# Mutating a minibinder against a HEPN domain-containing protein

The target is the MAE-28990/MAE-18760-like HEPN domain-containing protein from Eubacteriales.

Target sequence: MLFDEIKNELTRKVCELKLWLANIDERNQYCNITKGLYFVYMYGIYEETIRQVVSTTIDELNNADVKLDECAYELYSLIFSDEYDGMYNVGNEHKWEKRWKLSDKMINNPKVVISHDMMPTDGKNIRYKQLKSIANSFGMKENVLPRNEIGGYIQEMVDNRNYIAHGNKTPKEVGRNFTILDLKNRCDYMEEVCNYVIAEYEAYIQERKYLRR

Starting binder sequence: MSHKMTLPEYLESLQRLRKQLESIYKHSGSKKVKKNLEALIKIVKEAEKEVEKDIAKQKAAKKSS

Predicted structure:
Amino acid sequence: MLFDEIKNELTRKVCELKLWLANIDERNQYCNITKGLYFVYMYGIYEETIRQVVSTTIDELNNADVKLDECAYELYSLIFSDEYDGMYNVGNEHKWEKRWKLSDKMINNPKVVISHDMMPTDGKNIRYKQLKSIANSFGMKENVLPRNEIGGYIQEMVDNRNYIAHGNKTPKEVGRNFTILDLKNRCDYMEEVCNYVIAEYEAYIQERKYLRR
Amino acid sequence: MSHKMTLPEYLESLQRLRKQLESIYKHSGSKKVKKNLEALIKIVKEAEKEVEKDIAKQKAAKKSS
Repeated sequence: MLFDEIKNELTRKVCELKLWLANIDERNQYCNITKGLYFVYMYGIYEETIRQVVSTTIDELNNADVKLDECAYELYSLIFSDEYDGMYNVGNEHKWEKRWKLSDKMINNPKVVISHDMMPTDGKNIRYKQLKSIANSFGMKENVLPRNEIGGYIQEMVDNRNYIAHGNKTPKEVGRNFTILDLKNRCDYMEEVCNYVIAEYEAYIQERKYLRR
Repeated sequence: MSHKMTLPEYLESLQRLRKQLESIYKHSGSKKVKKNLEALIKIVKEAEKEVEKDIAKQKAAKKSS
């Protein structure tokens, strides 16, 4: 219900990835190129899914009518992101004005508002560390992966996508190192992480874990 | 029942991948990420062109047989 559109889109996109696998014949002239591009497509689905989860969670928080003094302290990093950036970038003569404005916002105790586009990843690809950064920013204490061994496969996916993007390897050079079964397993691992993240953030909203205590 | 992807369906999937990468490109604030996405978009466009050529060959072969 809450994240149903994200779940439905993930299922549709994963089905498309599996059709890519079903059409790979080892003698096909596109075999290794397709296998390489498979990592690019997988990462795109993975990143977009995680981004949609974060933006949906932010939307729910913004509509929850939660006051600043009621929310988990960890959310302050997201709520005050613009104020922190503003204080960092101003000259010395405006430093204290920015500091006073932050204090005034706390005194006024407004409703929680977080930018819809907020991604606490510093613009980096979403590896374990970035999943942890997102979770920490929401005050979530749960494991960010459903199983520890999946972290290595997420790293592999990001690395292969980056090898292609940086020109270190062609899609063909990446693809020749993997069997069709290898890729099927990687797709399953990516889907498992996405479903876990969706479930954890759905529970976060439904159980009102964004509140203090 | 599995359905095997035709070359036109495969072309459409490459086009969707390219559009997905272009969307990420538009929303990125990082120059390094944008440069990497430009390289990926170019690679996918080249794959699209190769599939388009093979679709045209398929059509010509069907017409001649």

Every structure and every effect on binding described here is computed, not measured.

1. L7F is worth a look, because it is predicted to impair binding. In the parent, the best design so far, binder L7 on helix 1 rests against target Y30. The phenylalanine candidate cannot be placed reliably on the target, so its contacts offer no explanation, though the rigid ring may fit less well than leucine. L7 stays.

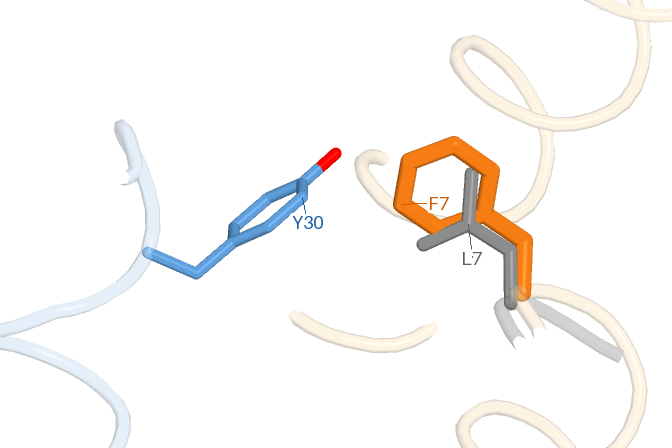
L7F overlaid on the parent's pose, with the old side chain in gray, the new one in orange and target Y30 in blue. The close-ups each come from a single predicted structure, whose polar contacts are dashed; the description keeps to bonds found in a majority of the models.

2. For N36D, predicted binding is much higher. The asparagine, on binder helix 2, only grazes target R161, A165 and H166. Aspartate settles against R161 and A165, forming a salt bridge with R161 and a hydrogen bond with H166. The two side chains are almost the same size, so the likely cause is the negative charge placed beside the arginine. This candidate becomes the parent.

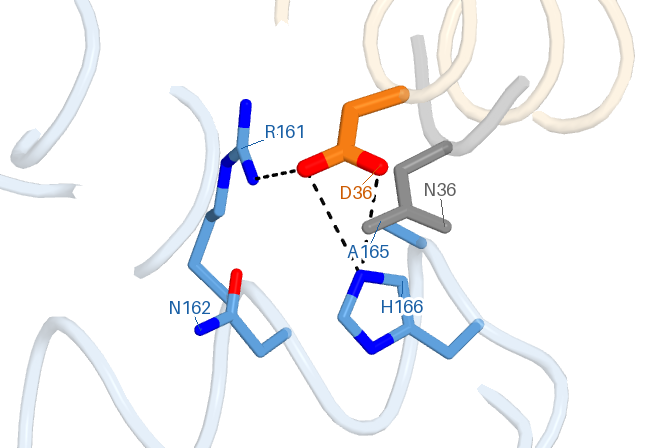
N36D beside target R161, N162, A165 and H166.

3. The K4R variant probably binds about as strongly as the parent, according to the prediction. Lysine, in the binder's N-terminal loop, brushes target N23 and D25, whereas arginine makes a salt bridge with D25. An ion pair on a flexible, exposed segment may gain little over interacting with water. The mutation is not kept.

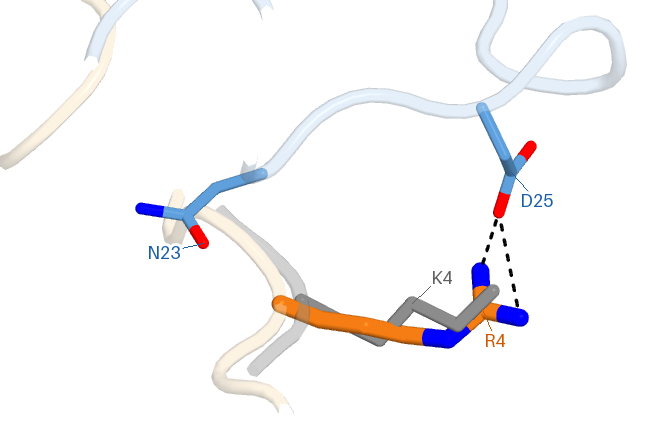
K4R with target N23 and D25.

4. Together, L7M and L21F leave the binder's modelled hold on the target much looser. Both helix 1 positions keep their partners, target Y30 for residue 7 and target V40 for residue 21. Elsewhere, binder Q20 loses contact with target G44, and binder L40 with target R161. A bulkier residue 21 might push the surfaces apart, but neither mutation is tested alone. Both leucines remain.

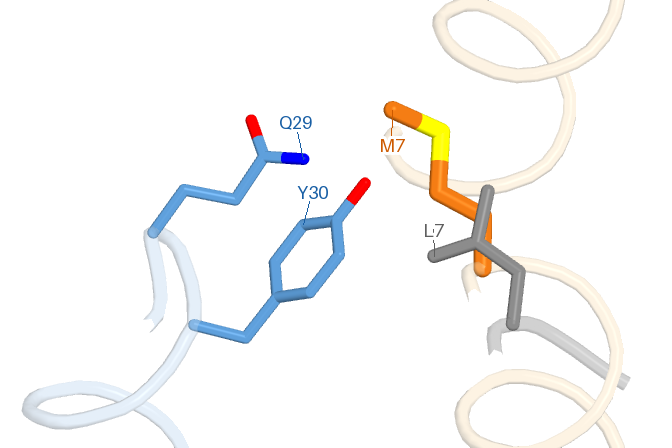
L7M near target Q29 and Y30.

5. Q20L deserves a look, because it improves predicted binding. Glutamine and leucine both lie against target Y41 and G44 from helix 1, and binder R16 picks up contact with target E16. Since residue 20 keeps its partners, the benefit plausibly lies in its chemistry: an aromatic ring and a glycine offer a largely nonpolar surface, which leucine covers without burying a polar amide. L20 joins D36 in the parent.

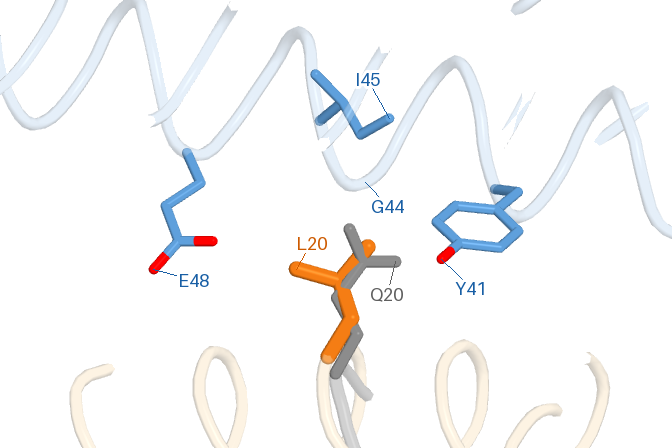
Q20L among target Y41, G44, I45 and E48.

6. For I43N with E50K, both on helix 2, computed binding is much lower. Residue 43 still meets target I164 and P171, while residue 50 trades a faint contact with target Y30 for one with target I33. Binder I24 also loses touch with target E48. A polar amide on a hydrophobic patch is a reasonable suspect, although the charge reversal may contribute. Neither mutation is carried forward.

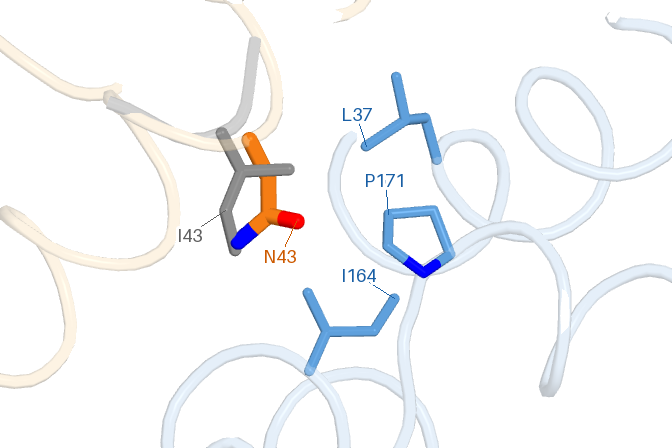
I43N facing target L37, I164 and P171.

7. The L17Q variant is expected to bind far less strongly. Leucine on helix 1 sits against target V40 and Y41, and glutamine retains only Y41. Neighbouring contacts go too: binder L14 parts from target W20, and binder L20 from Y41. This suggests that a nonpolar residue 17 helps seat a whole stretch of the helix. The parent is unchanged.

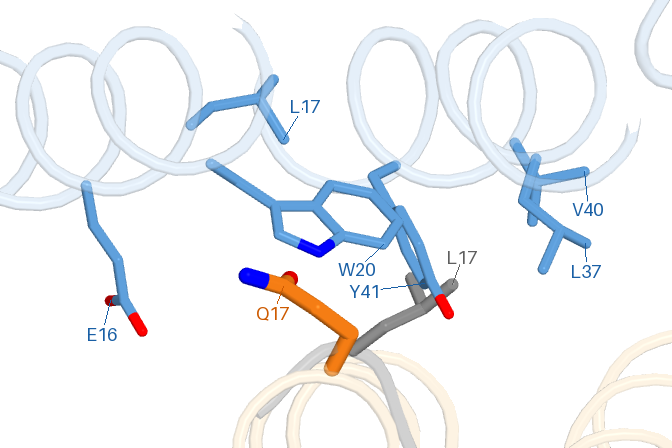
L17Q with target E16, L17, W20, L37, V40 and Y41.

8. I24L leaves the predicted grip on the target about as it was. Isoleucine on binder helix 1 contacts target G44 and E48. Leucine keeps both and also reaches target E47, while binder R16 slips away from target E16. These isomers share their size and hydrophobicity, and the site seems indifferent to where the side chain branches. The parent keeps isoleucine.

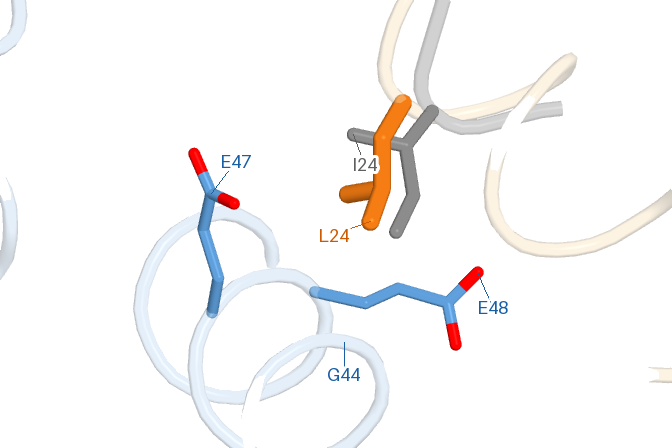
I24L next to target G44, E47 and E48.

9. The pair H3N and L14K merits attention, because it sharply impairs predicted binding. In the parent, loop residue H3 scarcely reaches target N23, while L14 on helix 1 leans on target W20. The candidate has no dependable bound structure, so its contacts are unknown. Putting a charge in place of a leucine that covers tryptophan seems the likelier cause, but the effects cannot be separated. Both are set aside.

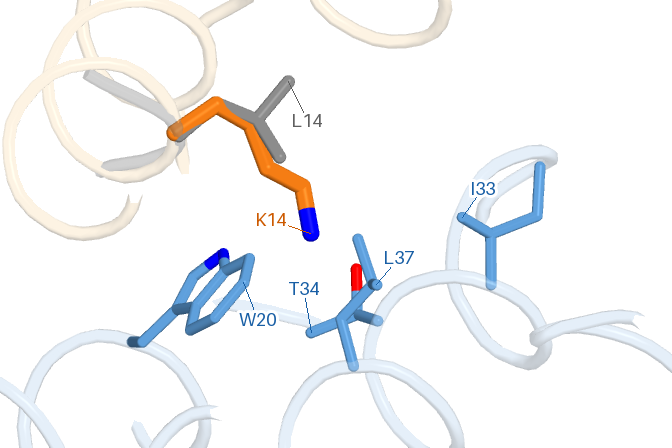
L14K overlaid on the parent's pose, with target W20, I33, T34 and L37.

10. For I24Y, modelled binding is far lower. Tyrosine preserves isoleucine's contacts with target G44 and E48 and adds a hydrogen bond to the G44 backbone, so the contacts do not explain the loss. Given that leucine is tolerated, the ring may simply be too large. An extra hydrogen bond does not guarantee a better design, and the parent stands.

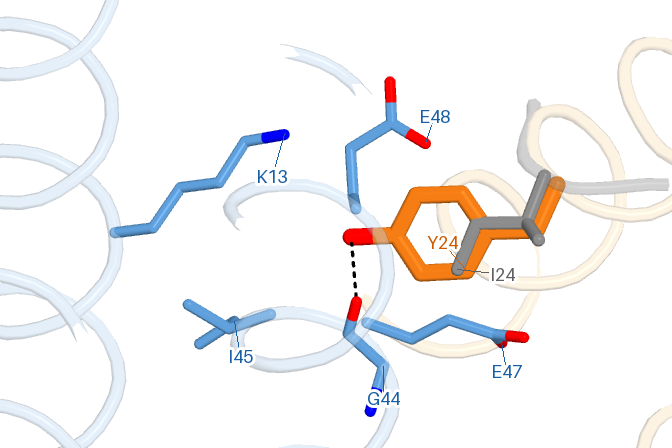
I24Y with target K13, G44, I45, E47 and E48.

11. The L17R variant is predicted to bind less strongly. Arginine gives up target V40, keeps Y41, touches W20 and hydrogen-bonds to the E16 backbone. Binder S13 gains a hydrogen bond to W20 and binder L21 reaches Y41, but binder Y10, R16 and L20 lose packing against target T34, E16 and Y41, respectively. The new interactions may explain why arginine costs less than glutamine, yet neither covers V40. Leucine is retained.

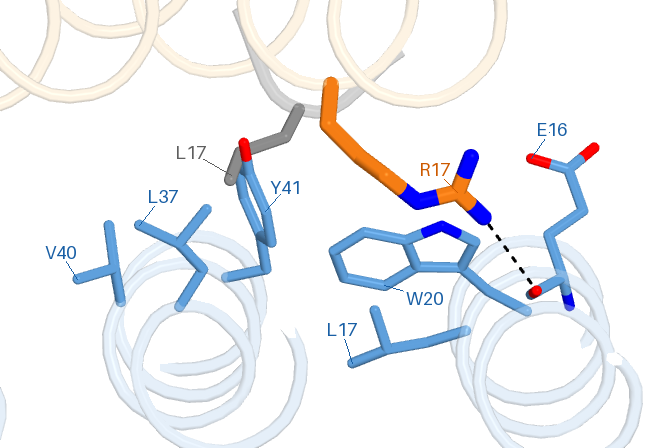
L17R with target E16, L17, W20, L37, V40 and Y41.

12. H3K and R16K together leave the computed hold on the target essentially unchanged. Loop residue 3 remains at the fringe of target N23. On helix 1, lysine 16 lies against target E16 as arginine does, and adds a salt bridge to it. The positive charge is conserved there, which may be why the swap matters so little. Neither mutation is adopted.

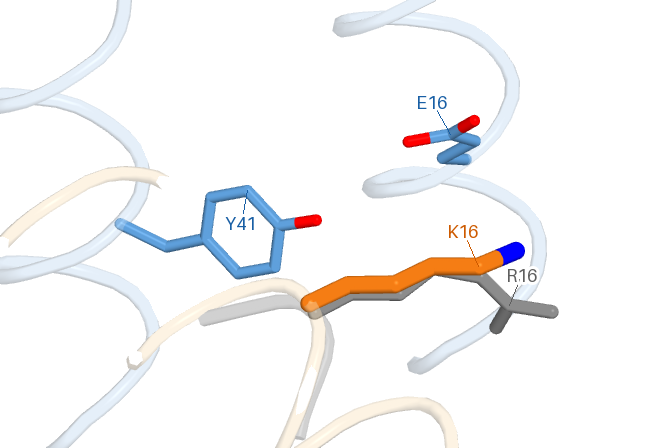
R16K beside target E16 and Y41.

13. D36N is worth examining, because it greatly weakens predicted binding. Back on helix 2, asparagine still touches target A165 and hydrogen-bonds to target H166, but it loses both the salt bridge and the packing with target R161. This reversal points to the charge pairing, more than the bond to H166, as the source of aspartate's advantage. D36 stays.

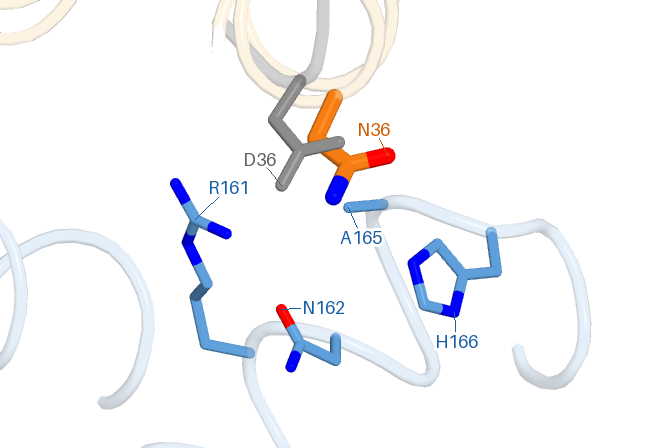
D36N beside target R161, N162, A165 and H166.

14. For S2P, predicted binding is steady. Neither serine nor proline makes a lasting contact with the target from this spot in the binder's N-terminal loop. Proline restricts the backbone, but that apparently matters little away from the interface. The parent keeps serine.

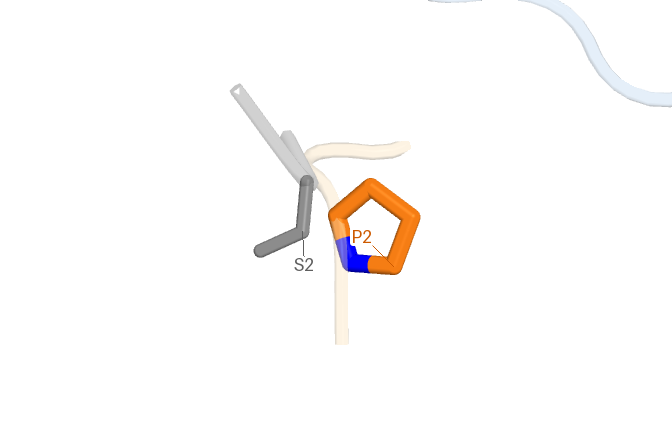
S2P, with no target residue near enough to be drawn.

15. The variant with I24N and V33N is expected to bind more strongly. Binder N24 stays against target G44 and hydrogen-bonds to its backbone and to target E48. On helix 2, V33 hardly reaches target E47 and G123, whereas N33 hydrogen-bonds to target E47 and R161. Binder S23 gains a hydrogen bond to E48, and binder S30 nestles against G123 and bonds to its backbone. Binder D36 loses packing with R161 but keeps the salt bridge. Small amides appear to suit this charged region, though neither can be credited alone. Both enter the parent.

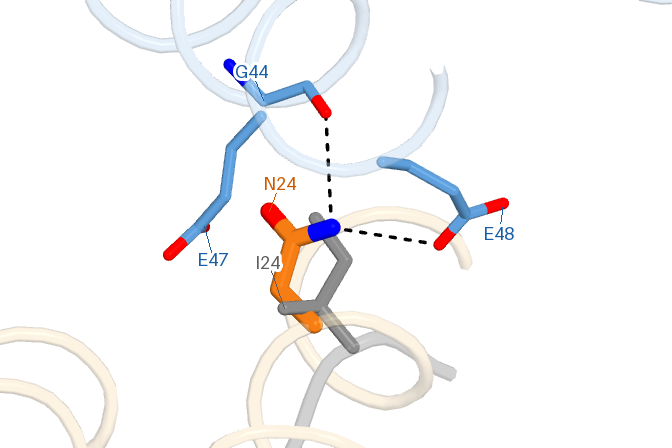
I24N next to target G44, E47 and E48.

16. S23K leaves the modelled hold much as it is in the parent. Serine on helix 1 hydrogen-bonds to target E48, while lysine lies along E48 and brings its charge near the similarly positive target K13. Binder H27 gains a hydrogen bond to E48 as binder N24 loses its own. The gains and losses may cancel, and S23 is retained.

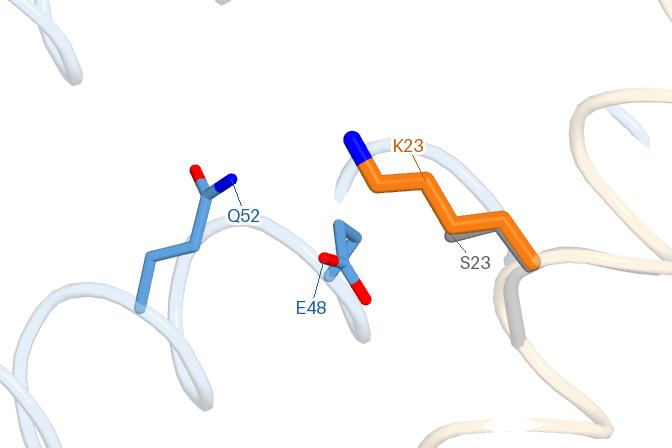
S23K with target E48 and Q52.

The best design overall is candidate 15, which carries Q20L, I24N, V33N and N36D and is predicted to bind far better than the starting binder.

Final sequence: MSHKMTLPEYLESLQRLRKLLESNYKHSGSKKNKKDLEALIKIVKEAEKEVEKDIAKQKAAKKSS

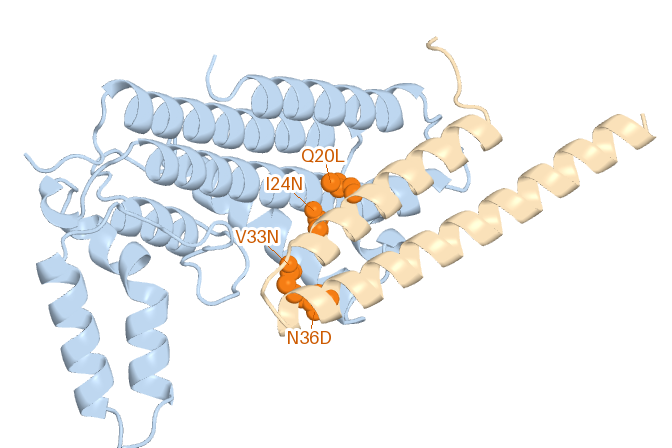
The final complex, with the target in pale blue, the binder in pale orange and the side chains that differ from the start as orange spheres.

Against this target, the predictions favor a hydrophobic stripe along binder helix 1. Leucines at 17, 20 and 21 cover the surface around target V40, Y41 and G44, while binder L7, Y10 and L14 meet the region of target W20 and Y30. From helix 2, binder L40 and I43 add nonpolar contact around target I164. Single mutations support leucine at 7, 17 and 20. The evidence for 14, 21 and 43 comes from paired mutations, and that for 40 from the modelled structure alone.

Beside this stripe, the predictions favor short polar side chains. The clearest preference is aspartate at binder position 36, paired with target R161. Asparagines at 24 and 33, taken together, supply hydrogen bonds to target G44, E47, E48 and R161.

The changes to avoid are removing the charge at binder position 36, placing polar or charged residues in the hydrophobic stripe, and introducing aromatic bulk at 7, 24 and possibly 21. The mutations tried at positions 2 to 4, 16 and 23 make little predicted difference, even when they add a salt bridge.